# Nanobody design against ribonuclease P/MRP protein subunit POP5

Target, POP5 from Pleistophoridae (possibly a single domain): MATKKVRYVIFKIESGNNTLLKMSDASLLNIFRDQMYEMYGSFGMMHFHNVCLTLFLLHNQIIVLKVPRAIKNEICSAMQQCKSIAGRNVTFNAIMAKSSIKRVRAYLKEKFEKEERLRGQR

Starting nanobody, numbered sequentially along the chain: QVQLQESGGGLVMTGGSLRLSCAVSGRTDSTNIMAWFRQAPGKEREFVSGMFWGSGTTYSADSVKDRFTISRDKTKNTVYLQMNSLKPEDTAVYYCAANTNDFPKNPRTESEYDYWGQGTQVTVSS

Backbone model:
């Protein structure tokens, strides 16, 4: 079978001290790959090579992973079980999944515009 | 809207085997994870074994991972727990549970599961 369905999962990064998490895409993916191995063994490792970090919005502390649809729930569980990175308490919270990057961008645009409006109405 | 009914419990000798079944009915298309939990008298309900419904990926508590196997038959909408090398400490009421929410976070935690069966008793005698 050639074409596999994918999902774009949006995670919000939360740090315990409100400091921005600054990491390269490769470092984040290595941490996620190791988490998949920890939770699911070699099964997780084999499936992770199909995962791409599509967006890392550093200022907003948002990442978007392109994942095979068939393992979306495994990925969500594993990523949300991450507890610390380099000694810092860090949480990844899945907030939305979309079928295309275009729909992700539309969602994030509306989300950021709504947040801007609420700040202006204080 | 998901209904779960366990069966297959009973009395078994130490070292024996049992196979539990969980019949799943209702809106089975929305089920993301199926799991087994157990509760011994006077103890908290604890995670035993779980399966991501779509992929078939399994995960188990360390205490049972070499002895218990979760499986399924999609055509019968049934989840199984094969329990081998049973010990007296496995004595408990065993519950089937289902998660239907997106973005599962803590699949080993009972609060992640929306639907529960009534339980089936397993007693392992010396």
């Amino acid at each position: 079978m050639a074409t596999k369905k994918v999902r774009y999962v949006i995670f919000k990064i939360e740090s315990g001290n409100n400091t921005l998490l600054k990491m390269s895409d490769a470092s984040l993916l290595n941490i996620f790959r190791d988490q998949m191995y920890e939770m699911y063994g070699s099964f997780g490792m084999m499936h992770f090579h199909n995962v791409c970090l599509t967006l890392f919005l550093l200022h907003n502390q948002i990442i978007v992973l392109k994942v095979p649809r068939a393992i979306k729930n495994e990925i969500c569980s594993a990523m949300q079980q991450c507890k610390s990175i380099a000694g810092r308490n860090v949480t990844f919270n899945a907030i939305m999944a979309k079928s295309s990057i275009k729909r992700v961008r539309a969602y994030l645009k509306e989300k950021f515009e709504k947040e801007e409006r609420l700040r202006g109405q204080r | 809207q998901v209904q779960l009914q366990e069966s297959g419990g009973g009395l078994v000798m130490t070292g024996g085997s049992l196979r539990l079944s969980c019949a799943v009915s209702g809106r089975t298309d929305s089920t993301n994870i199926m799991a087994w939990f157990r509760q011994a008298p006077g103890k908290e309900r604890e995670f035993v074994s779980g399966m991501f419904w779509g992929s078939g990926t399994t995960y188990s508590a360390d205490s049972v991972k070499d002895r218990f196997t979760i499986s399924r038959d999609k055509t019968k909408n049934t989840v199984y727990l094969q329990m081998n090398s049973l010990k007296p400490e496995d004595t408990a009421v065993y519950y089937c549970a289902a998660n239907t929410n997106d973005f599962p976070k803590n699949p080993r935690t009972e609060s992640e599961y929306d639907y529960w069966g009534q339980g089936t008793q397993v007693t392992v005698s010396s």

All structures and effects on binding were computed, and none was checked by experiment.

1. Gly54Asp+Asp102Glu was predicted to boost binding greatly, and this candidate became the parent sequence. In CDR2, Gly54 had made no stable contact, and Asp54 only grazed target Ala70. In CDR3, Asp102 had brushed target Lys72, whereas Glu102 formed a backbone hydrogen bond with it. Binder Tyr59 also came to rest against target Tyr40. The loops may have become better seated, but neither replacement could be credited alone.

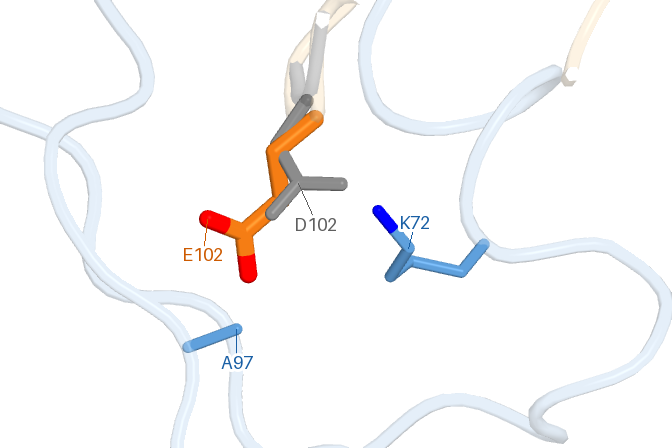
Asp102Glu beside target Lys72 and Ala97, with the old side chain in gray, the new one in orange and target residues in blue. Here and below, any dashes link polar atoms that lie close in one sampled model; a bond that most other predictions lack is treated as absent in the text.

2. With Phe52Asp+Asp54Phe, computed binding went down sharply. The ring of Phe52 had lain against target Tyr40, Asn73 and Glu74. Asp52 still met target Asn73 and hydrogen-bonded to it, but brought a negative charge close to target Glu74, while Phe54 scarcely reached target Arg69. Binder Asn32 lost its packing against target Asn73, and binder Thr57 its hydrogen bond to target Glu74. Lost aromatic contact and charge repulsion were plausible causes.

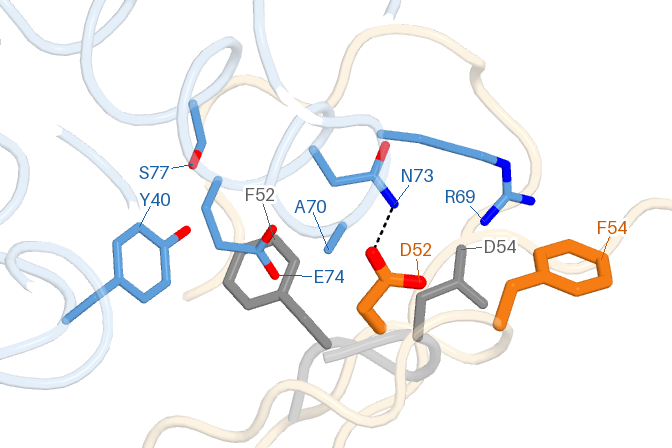
Phe52Asp+Asp54Phe among target Tyr40, Arg69, Asn73 and Glu74.

3. Thr100Val+Glu102Asp left computed binding essentially unchanged and was not kept. Neither threonine nor valine at CDR3 position 100 engaged the target consistently. Asp102 made the same backbone hydrogen bond to target Lys72 as Glu102, so that bond apparently did not require the longer side chain.

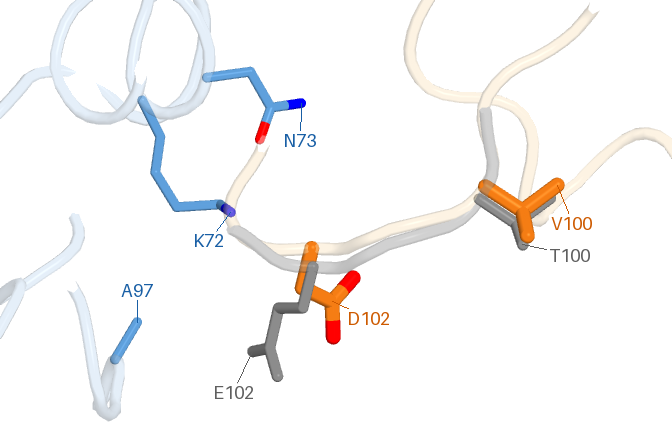
Thr100Val+Glu102Asp with target Lys72, Asn73 and Ala97.

4. Ser55Met+Thr57Trp+Pro104His was far inferior to the parent sequence by the score. In the parent, Ser55 and Thr57 both hydrogen-bonded to target Glu74, while Pro104 sat against target Asn73 and bonded through its backbone to target Ser77 and Gln80. The candidate could not be placed reliably on the target, so its contacts were unknown. The larger side chains may have crowded a close-fitting surface.

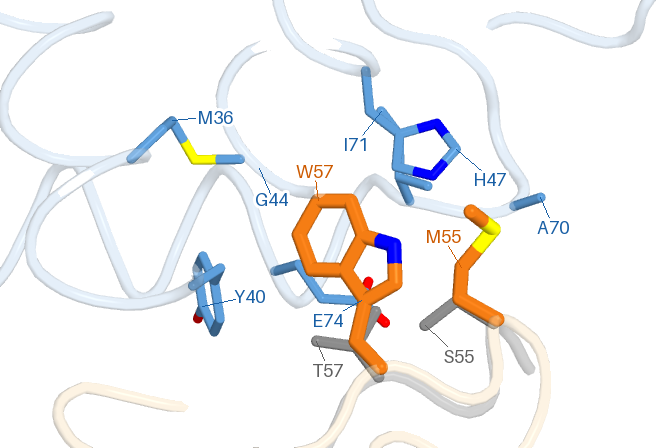
Ser55Met+Thr57Trp near target Tyr40, His47, Ala70 and Glu74.

5. Thr31Ile was expected neither to help nor to hurt, and the parent sequence stayed as it was. This CDR1 position had no lasting contact with the target as either residue, which probably explained why exchanging a polar side chain for a hydrophobic one mattered so little.

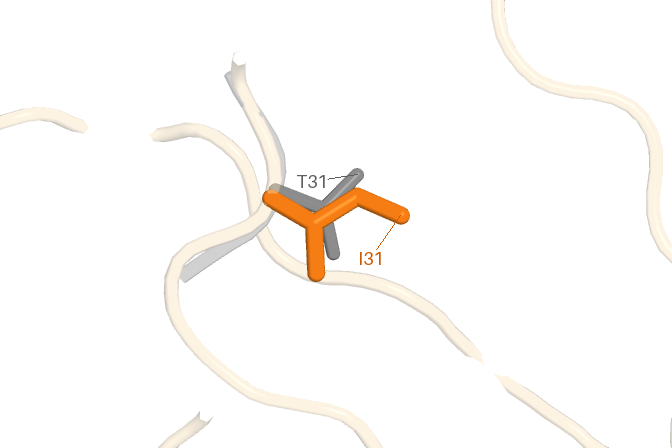
Thr31Ile, with no target residue near enough to be drawn.

6. Asn32Ser came out about level with the parent sequence by the score and was not adopted. Asn32, in CDR1, had both hydrogen-bonded to target Asn73 and rested against it, while the shorter serine only just reached it. Those contacts therefore seemed to contribute little, perhaps because water can satisfy such polar groups about equally well.

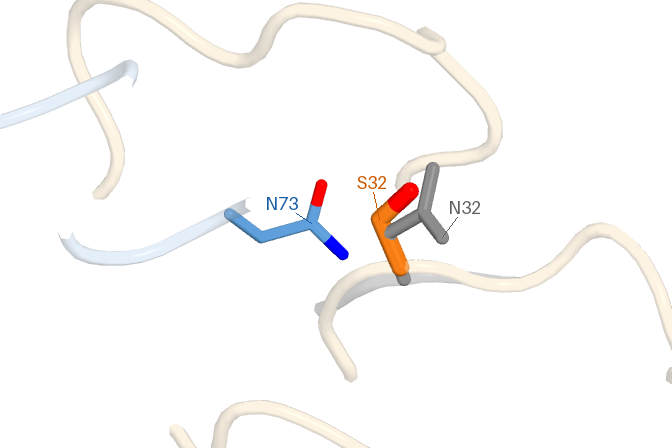
Asn32Ser next to target Asn73.

7. Computed binding went up with Pro107Val, which was carried into the parent sequence. Pro107, in CDR3, had pressed against target Ser77, whereas Val107 made only glancing contact with target Tyr40, Ser77 and Gln81. Binder Asn106 also lost a hydrogen bond to target Gln81. The contacts did not explain the gain, although removing the proline ring may have let the loop relax.

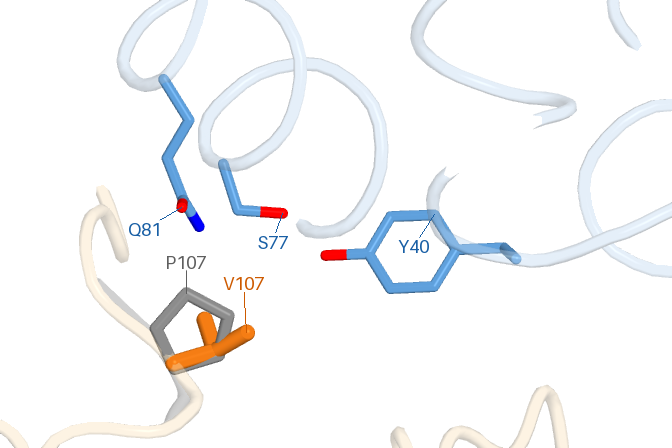
Pro107Val with target Tyr40, Ser77 and Gln81.

8. Thr57Phe made no appreciable difference to predicted binding and was not retained. Thr57, in CDR2, had touched target Tyr40 and Glu74 and hydrogen-bonded to the latter. Phe57 instead lay against the rings of target Tyr40 and Phe43. Binder Phe103 gained contact with target Cys76 and binder Lys105 a backbone hydrogen bond to target Ser77, but binder Tyr59 left target Tyr40. The gains and losses appeared to cancel.

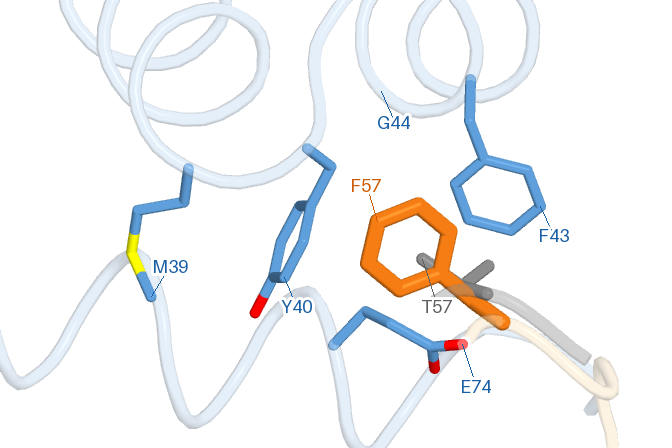
Thr57Phe beside target Tyr40, Phe43 and Glu74.

9. Ser55Arg was predicted to diminish binding. The serine in CDR2 had hydrogen-bonded to target Glu74. Despite its opposite charge, the arginine formed no salt bridge with that residue, and instead extended over target Phe43, His47 and Ile71 and hydrogen-bonded to the Phe43 backbone. The broader contact presumably failed to repay the lost bond and the cost of confining a long, charged side chain.

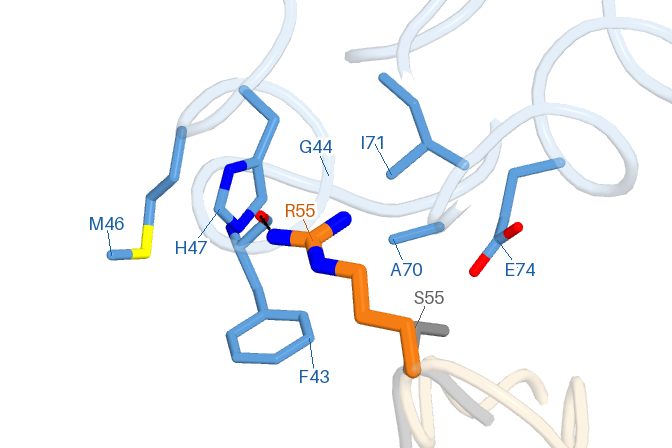
Ser55Arg among target Phe43, His47, Ile71 and Glu74.

10. Phe52Ser+Thr58Tyr, both in CDR2, was inferior by the score. Ser52 hydrogen-bonded to target Asn73 and Glu74 in place of the ring's packing, and position 58 traded a marginal contact with target Tyr40 for one with target Phe43. Nearby, binder Ile33 met target Asn73, binder Asp54 formed a salt bridge with target Arg69, and binder Ser55 met target Ala70. However, binder Asn32 and Thr57 lost their packing against target Asn73 and Tyr40, respectively, and Ser55 lost its bond to target Glu74. As in candidate 2, polar contacts seemed a poor substitute for the ring, though position 52 was not changed alone.

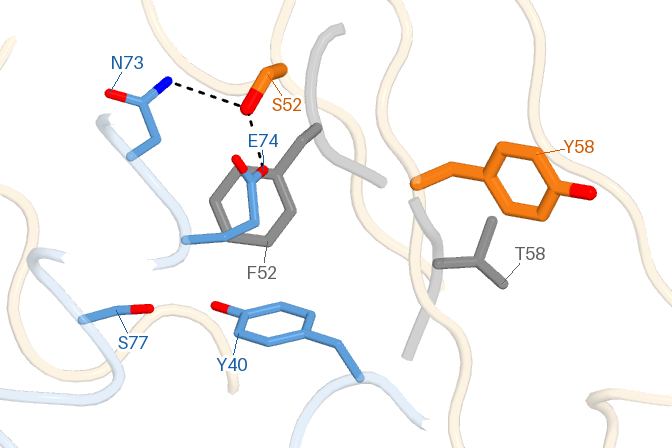
Phe52Ser+Thr58Tyr with target Tyr40, Asn73, Glu74 and Ser77.

11. Ser55Arg+Glu102His+Phe103Val was expected to hurt binding severely. In the parent sequence, Phe103 covered the target strand from Ala94 through Ala97, while Ser55 and the Glu102 backbone bonded to target Glu74 and Lys72, respectively. No dependable arrangement of the complex emerged for this candidate. Ser55Arg had already been unfavorable alone, and valine may have been too small to cover the strand, but the share of each replacement was unresolved.

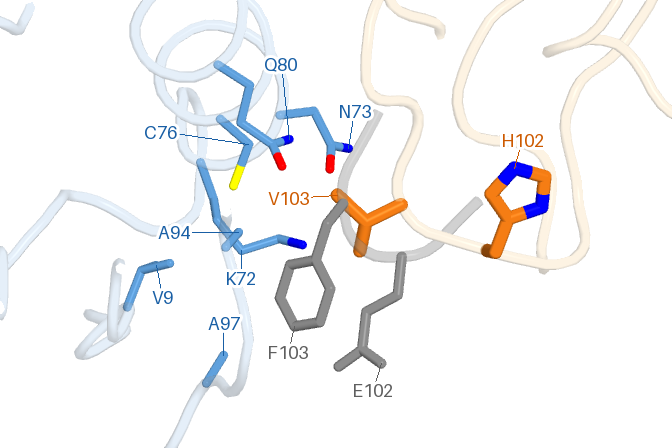
Glu102His+Phe103Val laid onto the earlier design's pose, with target Val9, Lys72, Cys76, Ala94 and Ala97.

12. Thr57Asp sent computed binding down. The threonine's packing against target Tyr40 and Glu74 disappeared, as did its hydrogen bond, and the aspartate's carboxylate sat near that of target Glu74. Repulsion and the lost contacts probably outweighed the new packing of binder Asp54 against target Ala70 and a backbone hydrogen bond from binder Lys105 to target Ser77.

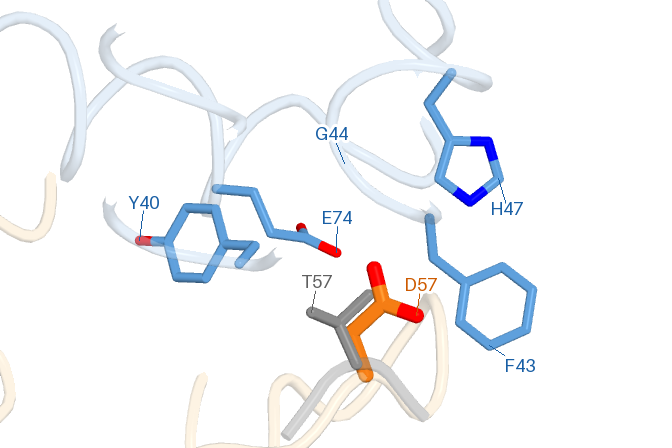
Thr57Asp near target Tyr40, Phe43 and Glu74.

13. For Ser55Thr+Asn106Leu, predicted binding was greatly diminished. Thr55 preserved the hydrogen bond to target Glu74 and added contact with target Ala70. In CDR3, Leu106 settled against target Gln81, which Asn106 had only skimmed, and the backbone of binder Lys105 bonded to target Ser77. These apparently favorable contacts did not account for the loss.

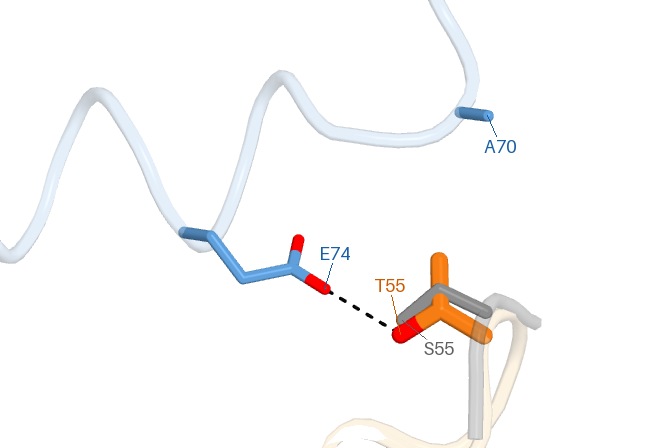
Ser55Thr beside target Ala70 and Glu74.

14. By the score, Asn32Met+Phe52Arg+Phe103Met was far inferior. It altered all three CDRs, removing the amide that bonded to target Asn73, the ring against target Tyr40, Asn73 and Glu74, and the ring over target Ala94 through Ala97. The modeled complex was too uncertain for new contacts to be read. Since position 32 had tolerated serine, loss of the rings was the likelier cause, although Met32 could also have interfered.

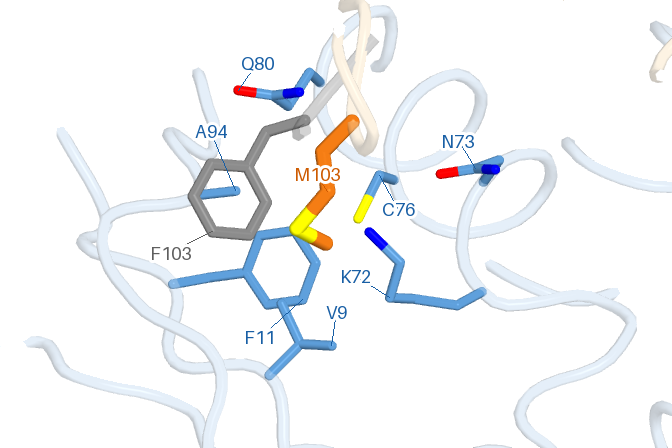
Phe103Met superimposed on the earlier design's pose, with target Val9, Phe11, Cys76, Gln80 and Ala94.

15. Computed binding went down steeply with Thr57Met+Tyr59Phe+Lys105Ile. Met57 touched target Tyr40, Phe43 and Glu74 but lacked the threonine's hydrogen bond, and Phe59 did not maintain the tyrosine's contact with target Tyr40. In CDR3, Ile105 kept the lysine's packing against target Gln80 and its backbone bond to target Gln81, adding another to target Ser77. Removing the hydroxyls or the charge may have mattered, but the contacts only partly explained so large a drop.

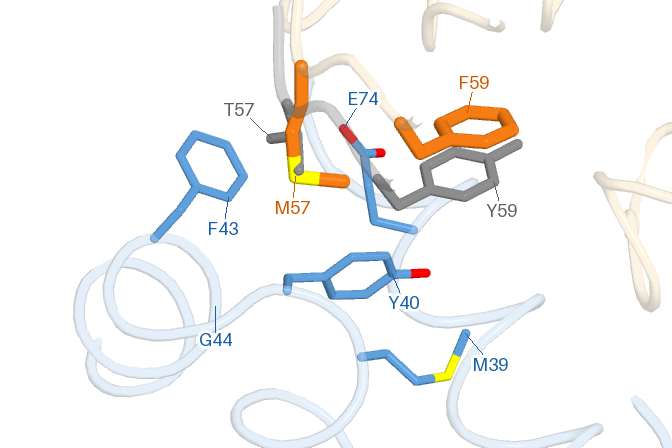
Thr57Met+Tyr59Phe with target Met39, Tyr40, Phe43 and Glu74.

16. Met34Ile+Thr57Tyr+Asp114Asn was expected to help binding, and all three replacements were kept. Position 34 in CDR1 and position 114 in CDR3 had no persistent target contact before or after. Tyr57 gave up the threonine's contacts with target Glu74 and lay against target Tyr40 and Phe43. Binder Asp54, Ser55 and Phe103 gained packing against target Ala70, Phe43 and Cys76, respectively, while binder Tyr59 lost its contact with target Tyr40. Tyrosine plausibly suited this aromatic patch, but phenylalanine had made similar contacts without benefit, so the gain could have come from the tyrosine hydroxyl or indirectly from the other replacements.

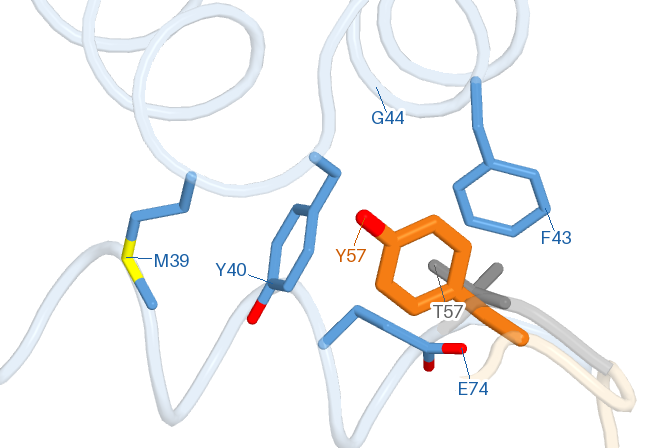
Thr57Tyr beside target Met39, Tyr40, Phe43 and Glu74.

Candidate 16 was the best design overall, far superior to the start by the score and with a confidently predicted interface. It carried Met34Ile+Gly54Asp+Thr57Tyr+Asp102Glu+Pro107Val+Asp114Asn.

Final sequence: QVQLQESGGGLVMTGGSLRLSCAVSGRTDSTNIIAWFRQAPGKEREFVSGMFWDSGYTYSADSVKDRFTISRDKTKNTVYLQMNSLKPEDTAVYYCAANTNEFPKNVRTESEYNYWGQGTQVTVSS

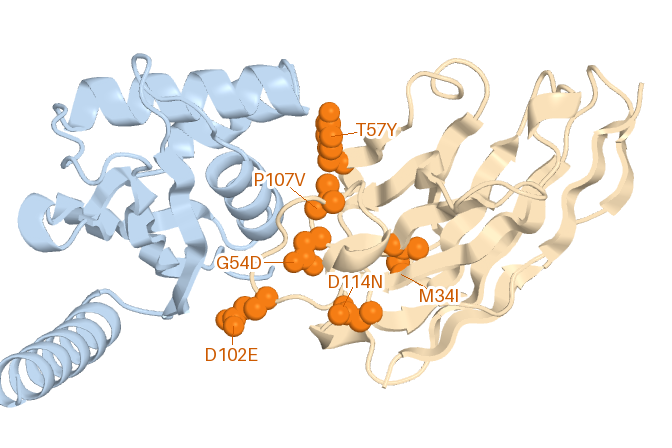
The whole final complex, with the target in pale blue, the binder in pale orange and side chains that differ from the start as orange spheres.

The predictions favored a binder that combined aromatic packing with backbone hydrogen bonds. In CDR3, Phe103 covered target Cys76 and the strand from Ala94 through Ala97, while the backbone from Glu102 through Lys105 bonded to Lys72, Ser77, Gln80 and Gln81 on the target's helical surface. Every candidate that replaced Phe103, Pro104 or Lys105 fared much worse, though always alongside other replacements. Binder position 102 appeared to accept either acidic residue, and valine was preferred to proline at 107.

In CDR2, the predictions favored phenylalanine at 52 against target Tyr40, Asn73 and Glu74, and a small serine at 55 to bond with target Glu74. Binder Asp54, beside target Ala70, had arrived as part of a large gain. Position 57 accommodated either threonine, bonding to target Glu74, or phenylalanine or tyrosine against target Tyr40 and Phe43. CDR1 was more permissive at 31 and 32. The results argued against acidic side chains at binder positions 52 and 57 near target Glu74, against arginine at 55, and against giving up the ring of either Phe52 or Phe103.